Client: An arginine on one of the target's helices stands out at this site, with acidic binder side chains gathered around it. The target is a bacterial methylated-DNA--protein-cysteine methyltransferase, a DNA repair enzyme, and the design is a 74-residue minibinder.

Target sequence: MPYTCTTIASPVGELKLVANGSRLVAILWENDKPNRVRLGPMSEATDNPILLSAARQLQEYFAGTRNRFDLELEFTGTPFQKKVWQALLTIPFGETRSYSQIAEQIGHPSAVRAVGAANGRNPISIIAPCHRVIGASGKLTGFAGGLEAKELLLTLEGGRKGQTGRLEGF

Starting binder: MKYTQEEVDAAAELVNFYLEAIARGPDSFKEVLIELGDFSGDNEEELKKLEKEMREDLERSFKILKEYEEEEAQ

Predicted structure:
Amino acid sequence: MPYTCTTIASPVGELKLVANGSRLVAILWENDKPNRVRLGPMSEATDNPILLSAARQLQEYFAGTRNRFDLELEFTGTPFQKKVWQALLTIPFGETRSYSQIAEQIGHPSAVRAVGAANGRNPISIIAPCHRVIGASGKLTGFAGGLEAKELLLTLEGGRKGQTGRLEGF
Amino acid sequence: MKYTQEEVDAAAELVNFYLEAIARGPDSFKEVLIELGDFSGDNEEELKKLEKEMREDLERSFKILKEYEEEEAQ
């Protein structure tokens, strides 16, 4: 099945949104590593409803008017990877979890580092909120989109609770 | 089966991540821990603890994969 895609501007750089039919399958960072998310050939499509909806919802999220996404998602990966990525979807806007909390949640409390590895391979960045998973110390560490992007996303989500600011340019 | 498929998948996930990480540069658990998001890079006592834990996790993961392979070969 052919993938379709579109690119949008954002405060964290250009994002490539990828769909398979009517389901969103990826959000890729501007300088994403080539083997982090493997996808087949794709073509640009400006009229795919799921891509239009995802673009609008992401723009609203960055503008401070949306805290939750309402999109049909499709994860492709091992059963373990899918459990991790599905657990990401349960982390509310403005909250964070540790890697060990995710490992416990999915029934594999000894697999903390495997959870971290799977988190880094999250194909649908931002919407499946891998940025909301942080080390137990609370310090920001590794992130596929870079630490500046992770800090920006977490600040947006924390600042919006107090409504103390809007992201510049949105 | 001694291990569930999910346990085998998790072991493979960590091992593949580790092998990919060391292929890119020096074979250091520190660099792997930073990439996993477990270590910020500024505490030697934390680093020693995390390196020990990572080594134990890798040993367990390799054991799971080896035993799974042996069961399939029978």
């Amino acid at each position: 099945m052919p993938y379709t895609c579109t690119t949008i501007a954002s405060p964290v750089g250009e994002l490539k949104l990828v769909a398979n039919g009517s389901r969103l399958v990826a959000i890729l960072w501007e300088n994403d590593k080539p083997n982090r998310v493997r996808l087949g050939p794709m073509s640009e499509a400006t009229d795919n409803p799921i891509l239009l909806s995802a673009a609008r919802q992401l723009q609203e999220y960055f503008a401070g008017t949306r805290n939750r996404f309402d999109l049909e998602l499709e994860f492709t990966g091992t059963p373990f990877q899918k459990k991790v990525w599905q657990a990401l979807l349960t982390i509310p806007f403005g909250e964070t979890r540790s890697y060990s909390q995710i490992a416990e949640q999915i029934g594999h409390p000894s697999a903390v580092r495997a959870v971290g590895a799977a988190n880094g391979r999250n194909p649908i960045s931002i919407i499946a909120p891998c940025h909301r998973v942080i080390g137990a110390s609370g310090k920001l560490t590794g992130f596929a989109g870079g630490l500046e992007a992770k800090e920006l996303l977490l600040t947006l989500e924390g600042g919006r609770k107090g409504q103390t600011g809007r992201l510049e340019g949105f | 089966m001694k291990y569930t498929q999910e346990e085998v998948d998790a072991a493979a996930e960590l091992v593949n991540f580790y092998l990919e990480a060391i292929a890119r540069g020096p074979d250091s658990f520190k660099e792997v821990l930073i990439e996993l998001g477990d270590f910020s890079g500024d505490n030697e006592e934390e680093l020693k603890k995390l390196e020990k834990e990572m080594r134990e996790d890798l040993e367990r993961s390799f054991k799971i994969l080896k035993e799974y392979e042996e069961e399939e070969a029978q």

How do they fit together?

Consultant: All structures and outcomes here are model predictions, so experiments could tell a different story. The arginine is target Arg113, which forms salt bridges with binder Asp38, Glu53 and Asp57. The binder's first helix lies across target Phe80, Ala114 and Ala117, while its second helix and the following loop reach toward target Thr141. Each mutant is compared with the reference, the best design so far.

Client: What happens with L36N and E53R?

Consultant: The mutant comes out behind in the prediction. Binder Leu36, in helix 2, rests against target Arg113, Gly116 and Ala117; asparagine trades that for backbone hydrogen bonds with target Gly142 and Phe143. In helix 3, Arg53 replaces a salt bridge to target Arg113 with a like charge. The pose shifts, and lost hydrophobic cover and repulsion could both contribute.

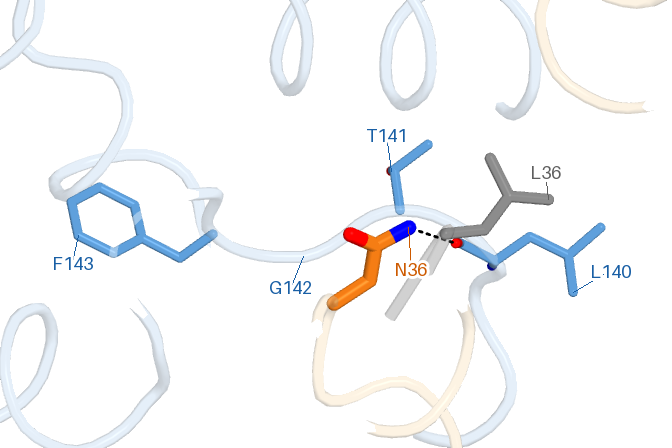
L36N near target Thr141, Gly142 and Phe143, with the old side chain overlaid in gray, the new one orange and target residues blue. Each close-up shows one of several predicted models, with close polar atoms joined by dashes; a bond that most other predictions lack is treated as absent in the text.

Client: How about E7R, A10E and D57E?

Consultant: Predicted binding is weaker. Arg7 loses a faint contact with target His108, while Glu57 keeps the bridge to target Arg113. Binder Ala10 sits against target Phe80; glutamate there also reaches target Ala111 and hydrogen-bonds to His108, but binder Glu6 loses its own bond to that histidine. A large, charged group may fit poorly in this spot.

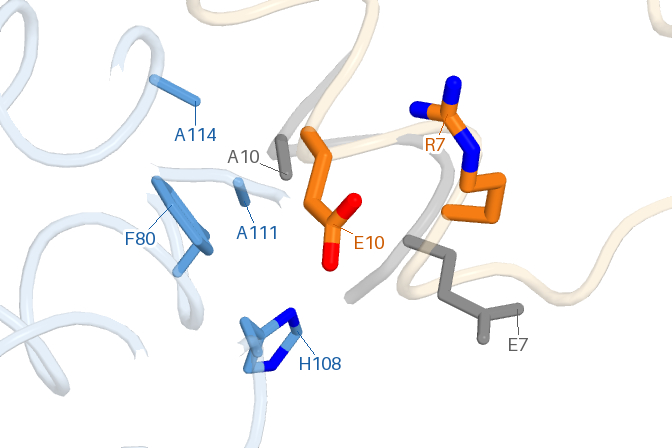
A10E and E7R with target Phe80, His108 and Ala111.

Client: And A10R, E13Y and E20L, all in helix 1?

Consultant: This mutant scores far below the reference. It has no reliable pose, so only the old contacts offer clues. Binder Glu13 lies against target Phe80 and Ala118 and hydrogen-bonds to Gln81, while binder Glu20 pairs with target Arg121. Removing both carboxylates while crowding position 10 plausibly unseats the helix.

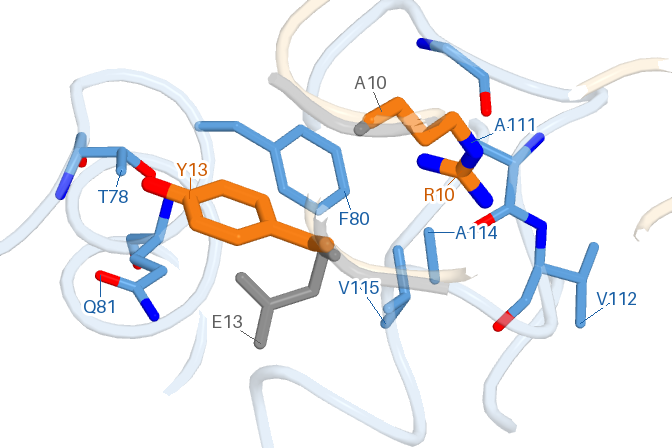
E13Y and A10R laid onto the reference pose, near target Phe80, Gln81 and His108.

Client: What do E6Q, F17Q and S40T do?

Consultant: Predicted affinity decreases. Neutral Gln6 still meets target His108 but gives up its hydrogen bond there and the salt bridge to target Lys83. Gln17 replaces an aromatic contact on target Ala117 with a polar side chain that bonds to its backbone. In the loop, Thr40 leaves target Lys139, and the pose moves. No single edit can be blamed.

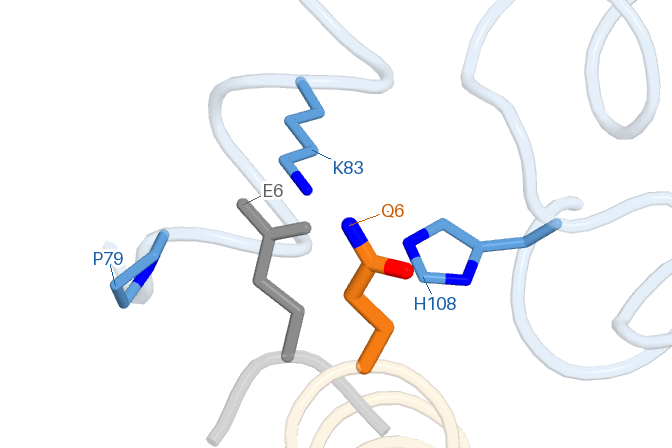
E6Q beside target Pro79, Lys83 and His108.

Client: What about G37N, F39L and D57S?

Consultant: They are predicted to destabilize the complex. In the loop, Asn37 bonds to target Arg113 in place of glycine's backbone bond to target Thr141, and position 39 stays peripheral. Ser57, short and uncharged, loses the bridge to that arginine, and the binder shifts. Glycine's backbone freedom and the negative charge may both be missed.

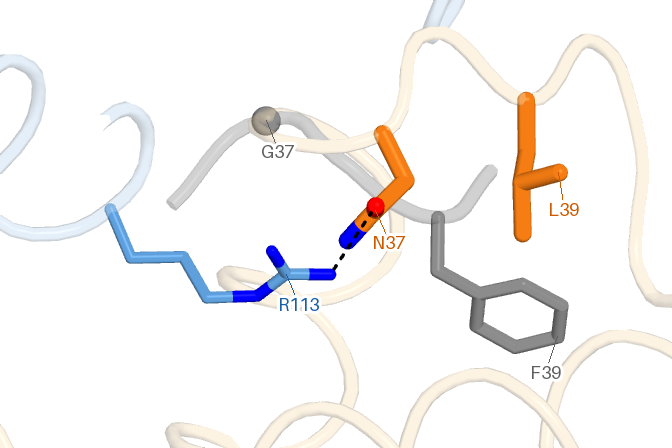
G37N and F39L with target Arg113, the old binder overlaid on the new pose.

Client: In helix 2, how do L33Q, I34S and E35S fare?

Consultant: The reference stays ahead in the prediction. Gln33 loses a slight contact with target Arg113, and Ser34 settles against target Gly142. Ser35 drops the bridge to target Lys33, and binder Asp38 loses its pairing with target Arg113. The small gain probably cannot offset the lost charge pairs.

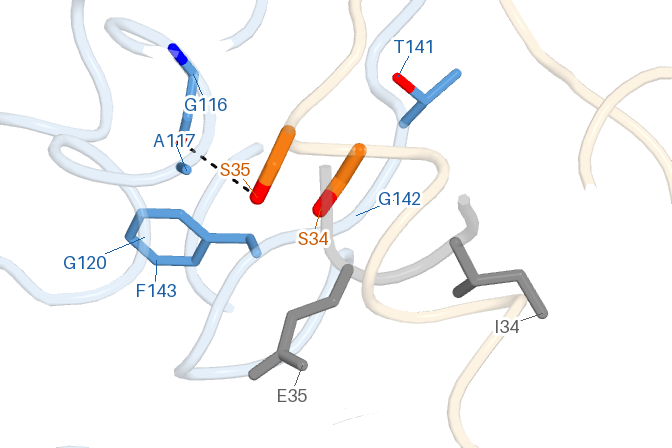
E35S and I34S near target Gly116, Thr141 and Gly142, with the old binder overlaid.

Client: And I34E with D57E?

Consultant: Predicted binding is stronger, and this mutant becomes the reference. Position 34 only brushes target Gly142, before and after. Glu57, one carbon longer than aspartate, swaps the salt bridge for hydrogen bonds to the backbone of target Val112, Arg113 and Ala114. Binder Arg60 also gains a bond to the backbone of target Ser110. Free amide groups at the start of a helix suit a carboxylate, so this capping is a likely explanation. It isn't isolated, though, and Glu57 lacks those bonds in the earlier mutant with E7R and A10E.

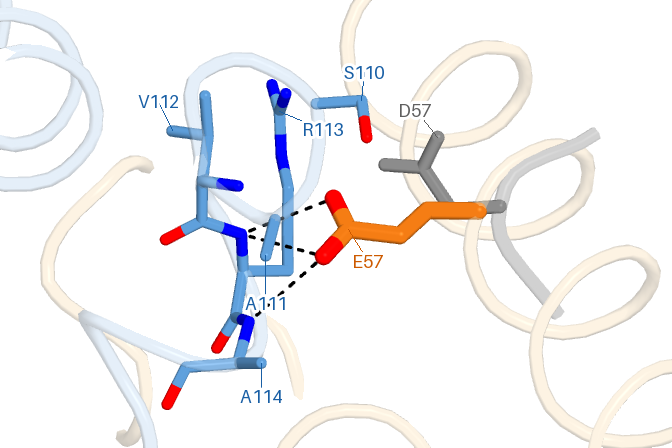
D57E beside target Ser110, Ala111, Val112, Arg113 and Ala114.

Client: With those carried forward, what about A10L and E46D?

Consultant: Predicted affinity decreases sharply. No dependable pose emerges. Binder Glu46, in helix 3, has no lasting target contact, which points suspicion at position 10. Leucine may be too bulky beside target Phe80, although aspartate could also weaken the binder's helix.

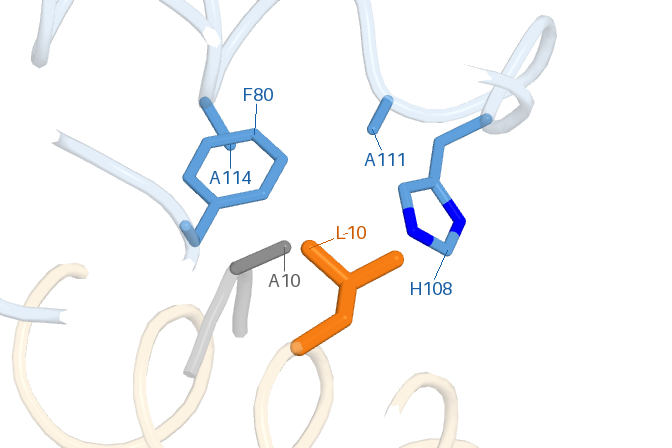
A10L with target Phe80, His108, Ala111 and Ala114.

Client: What comes of D9H, E20H and R60E?

Consultant: The mutant falls far behind in the prediction. His9 loses aspartate's contact with target Thr78, and Glu60 loses arginine's bond to target Ser110. Binder Glu20 pairs with target Arg38 and Arg121 in the reference; the mostly neutral histidine ends up against target Thr78 instead. That displacement suggests helix 1 has lost its anchoring.

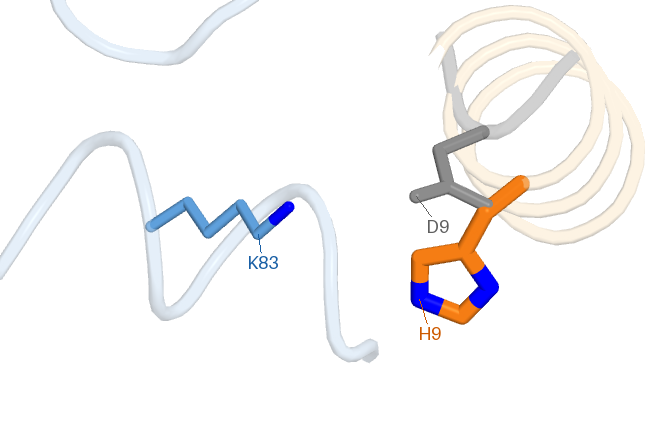
D9H and target Lys83, with the old binder overlaid on the new pose.

Client: How do E6S and E35W compare?

Consultant: They score below the reference. Ser6 keeps the hydrogen bond to target His108 but loses the bridge to Lys83. Binder Glu35 only grazes target Lys33 in this reference, whereas tryptophan spreads over target Gly120, Gly142, Phe143 and Ala144. Meanwhile binder Glu57 loses its bond to target Val112, so the added surface may come at the expense of existing contacts.

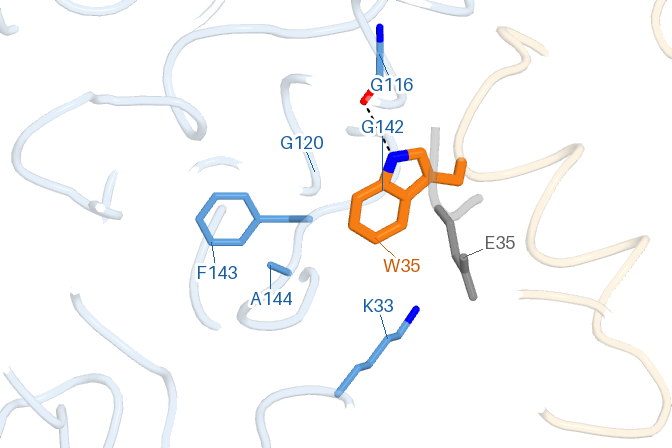
E35W among target Lys33, Gly120, Gly142, Phe143 and Ala144.

Client: And L14E, F17M and F39A?

Consultant: Predicted binding is much weaker. Binder Leu14, in helix 1, covers target Arg113 and Ala114; glutamate keeps only the arginine contact and forms no salt bridge. Met17 still meets target Ala117, Ala39 loses a marginal contact, and the pose shifts. This patch seems to need hydrophobic cover, and losing both phenylalanines may also loosen the binder's fold.

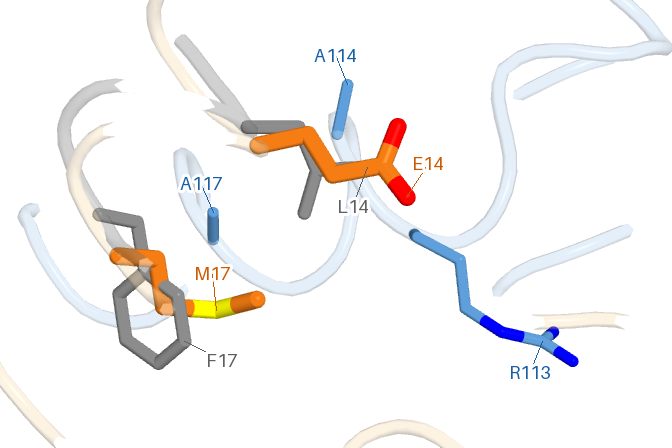
L14E and F17M with target Arg113, Ala114 and Ala117.

Client: What is the effect of D9S, E13A and M54F?

Consultant: The edits are predicted to destabilize the complex greatly. Ser9 leaves target Thr78, and Phe54, in helix 3, lies against target Arg113 as methionine does. Ala13 merely skims the surface that glutamate fills and cannot hydrogen-bond to target Gln81, making it the likeliest culprit.

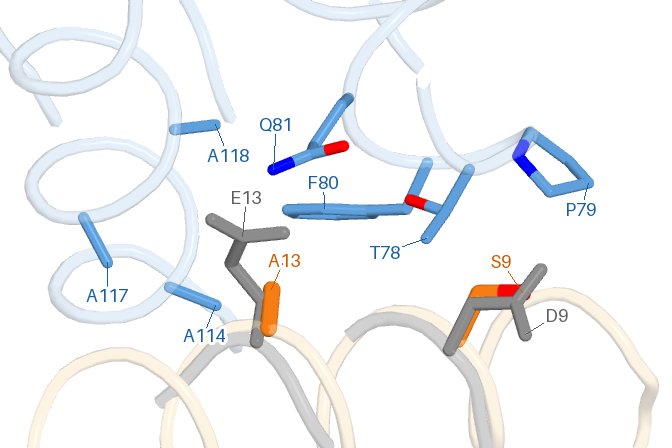
E13A and D9S near target Thr78, Phe80, Gln81 and Ala118.

Client: What about V32Q, M54F and E59A?

Consultant: This mutant comes out ahead in the prediction and becomes the reference. Binder positions 32 and 59 have no stable target contact either way. Phe54 stays against target Arg113, where an aromatic ring could favor the positive charge. Elsewhere, the backbones of binder Leu36 and Gly37 gain bonds to target Tyr99 and Gly135, and binder Ser40 meets target Thr141. The loop seems better seated, but the contacts don't show which edit is responsible.

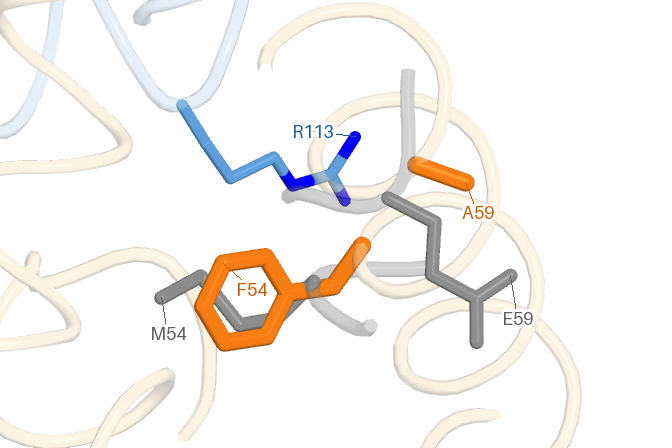
M54F and E59A with target Arg113.

Client: From there, what do N43D and E44K do?

Consultant: Predicted affinity is essentially unchanged, so the reference stays. These binder positions, where the loop enters helix 3, have no persistent target contact before or after, which probably explains why they tolerate altered charges.

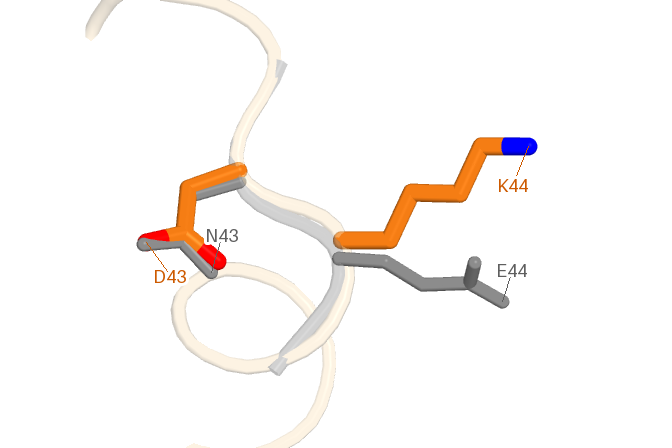
N43D and E44K, with no target residue close enough to draw.

Client: How about E13S, E34N and G37T?

Consultant: The mutant scores far below the reference. Ser13 is too short to keep the hydrogen bond to target Gln81. Asn34 loses the backbone bond that Glu34 now makes to target Thr141, and Thr37 meets target Arg113 instead of bonding to Gly135. Helix 1 and the loop both appear to lose their grip.

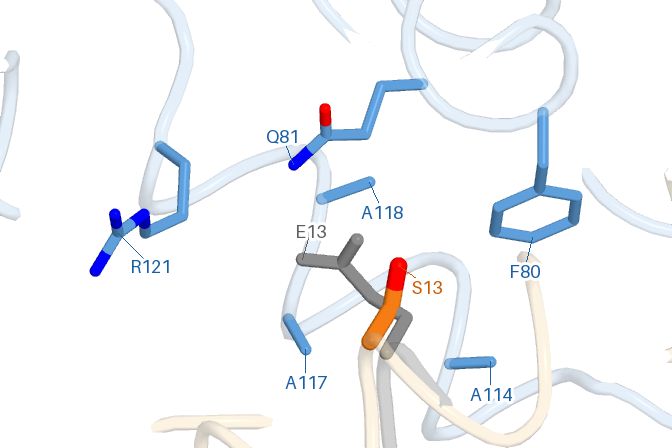
E13S near target Phe80, Gln81, Ala117 and Ala118.

Client: And F29Y with E46L?

Consultant: Predicted binding is far weaker. The mutant has no trustworthy pose. Binder Phe29, in helix 2, makes no regular target contact, and binder Glu46 only grazes target Ser137, so the contacts don't explain the result. A disturbed binder fold is one possibility.

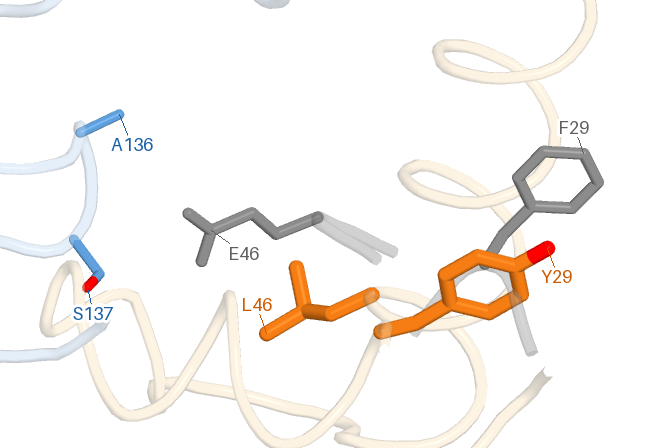
E46L and F29Y laid onto the reference pose, near target Ala136 and Ser137.

Client: Which design is best overall?

Consultant: The one carrying V32Q, I34E, M54F, D57E and E59A. It scores far above the start, with a confidently predicted interface.

Final binder: MKYTQEEVDAAAELVNFYLEAIARGPDSFKEQLEELGDFSGDNEEELKKLEKEFREELARSFKILKEYEEEEAQ

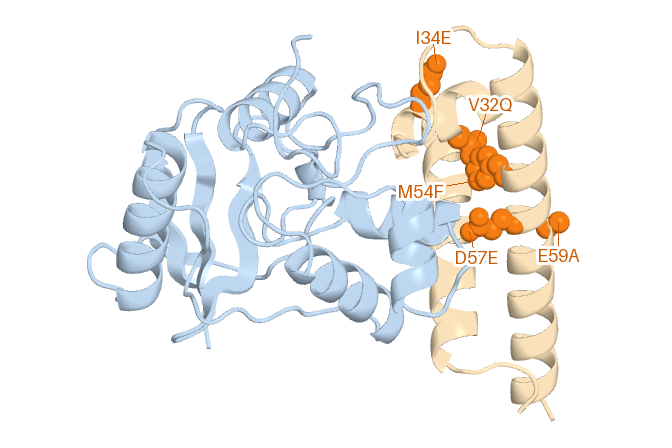
The final complex, with the target pale blue, the binder pale orange and side chains that differ from the start as orange spheres.

Client: So what does this target want from a binder?

Consultant: Since the edits come in groups, preferences at single positions remain inferences. The predictions favor surrounding target Arg113 with both charge and nonpolar surface: binder Asp38 and Glu53 for salt bridges, and Leu14, Leu36 and Phe54 for cover. They favor glutamate at binder position 57, long enough to cap the target helix, with binder Arg60 reaching target Ser110.

Along helix 1, they favor a small Ala10 against target Phe80, Glu13 reaching target Gln81, and Phe17 over target Ala117, flanked by Glu6 and Glu20 pairing with target Lys83 and Arg121. In the loop, they favor Gly37, whose backbone can approach the target's.

They argue against bulk at binder positions 10 and 37, replacing Glu13, polar side chains at 14 or 36, and positive charge at 53 beside target Arg113.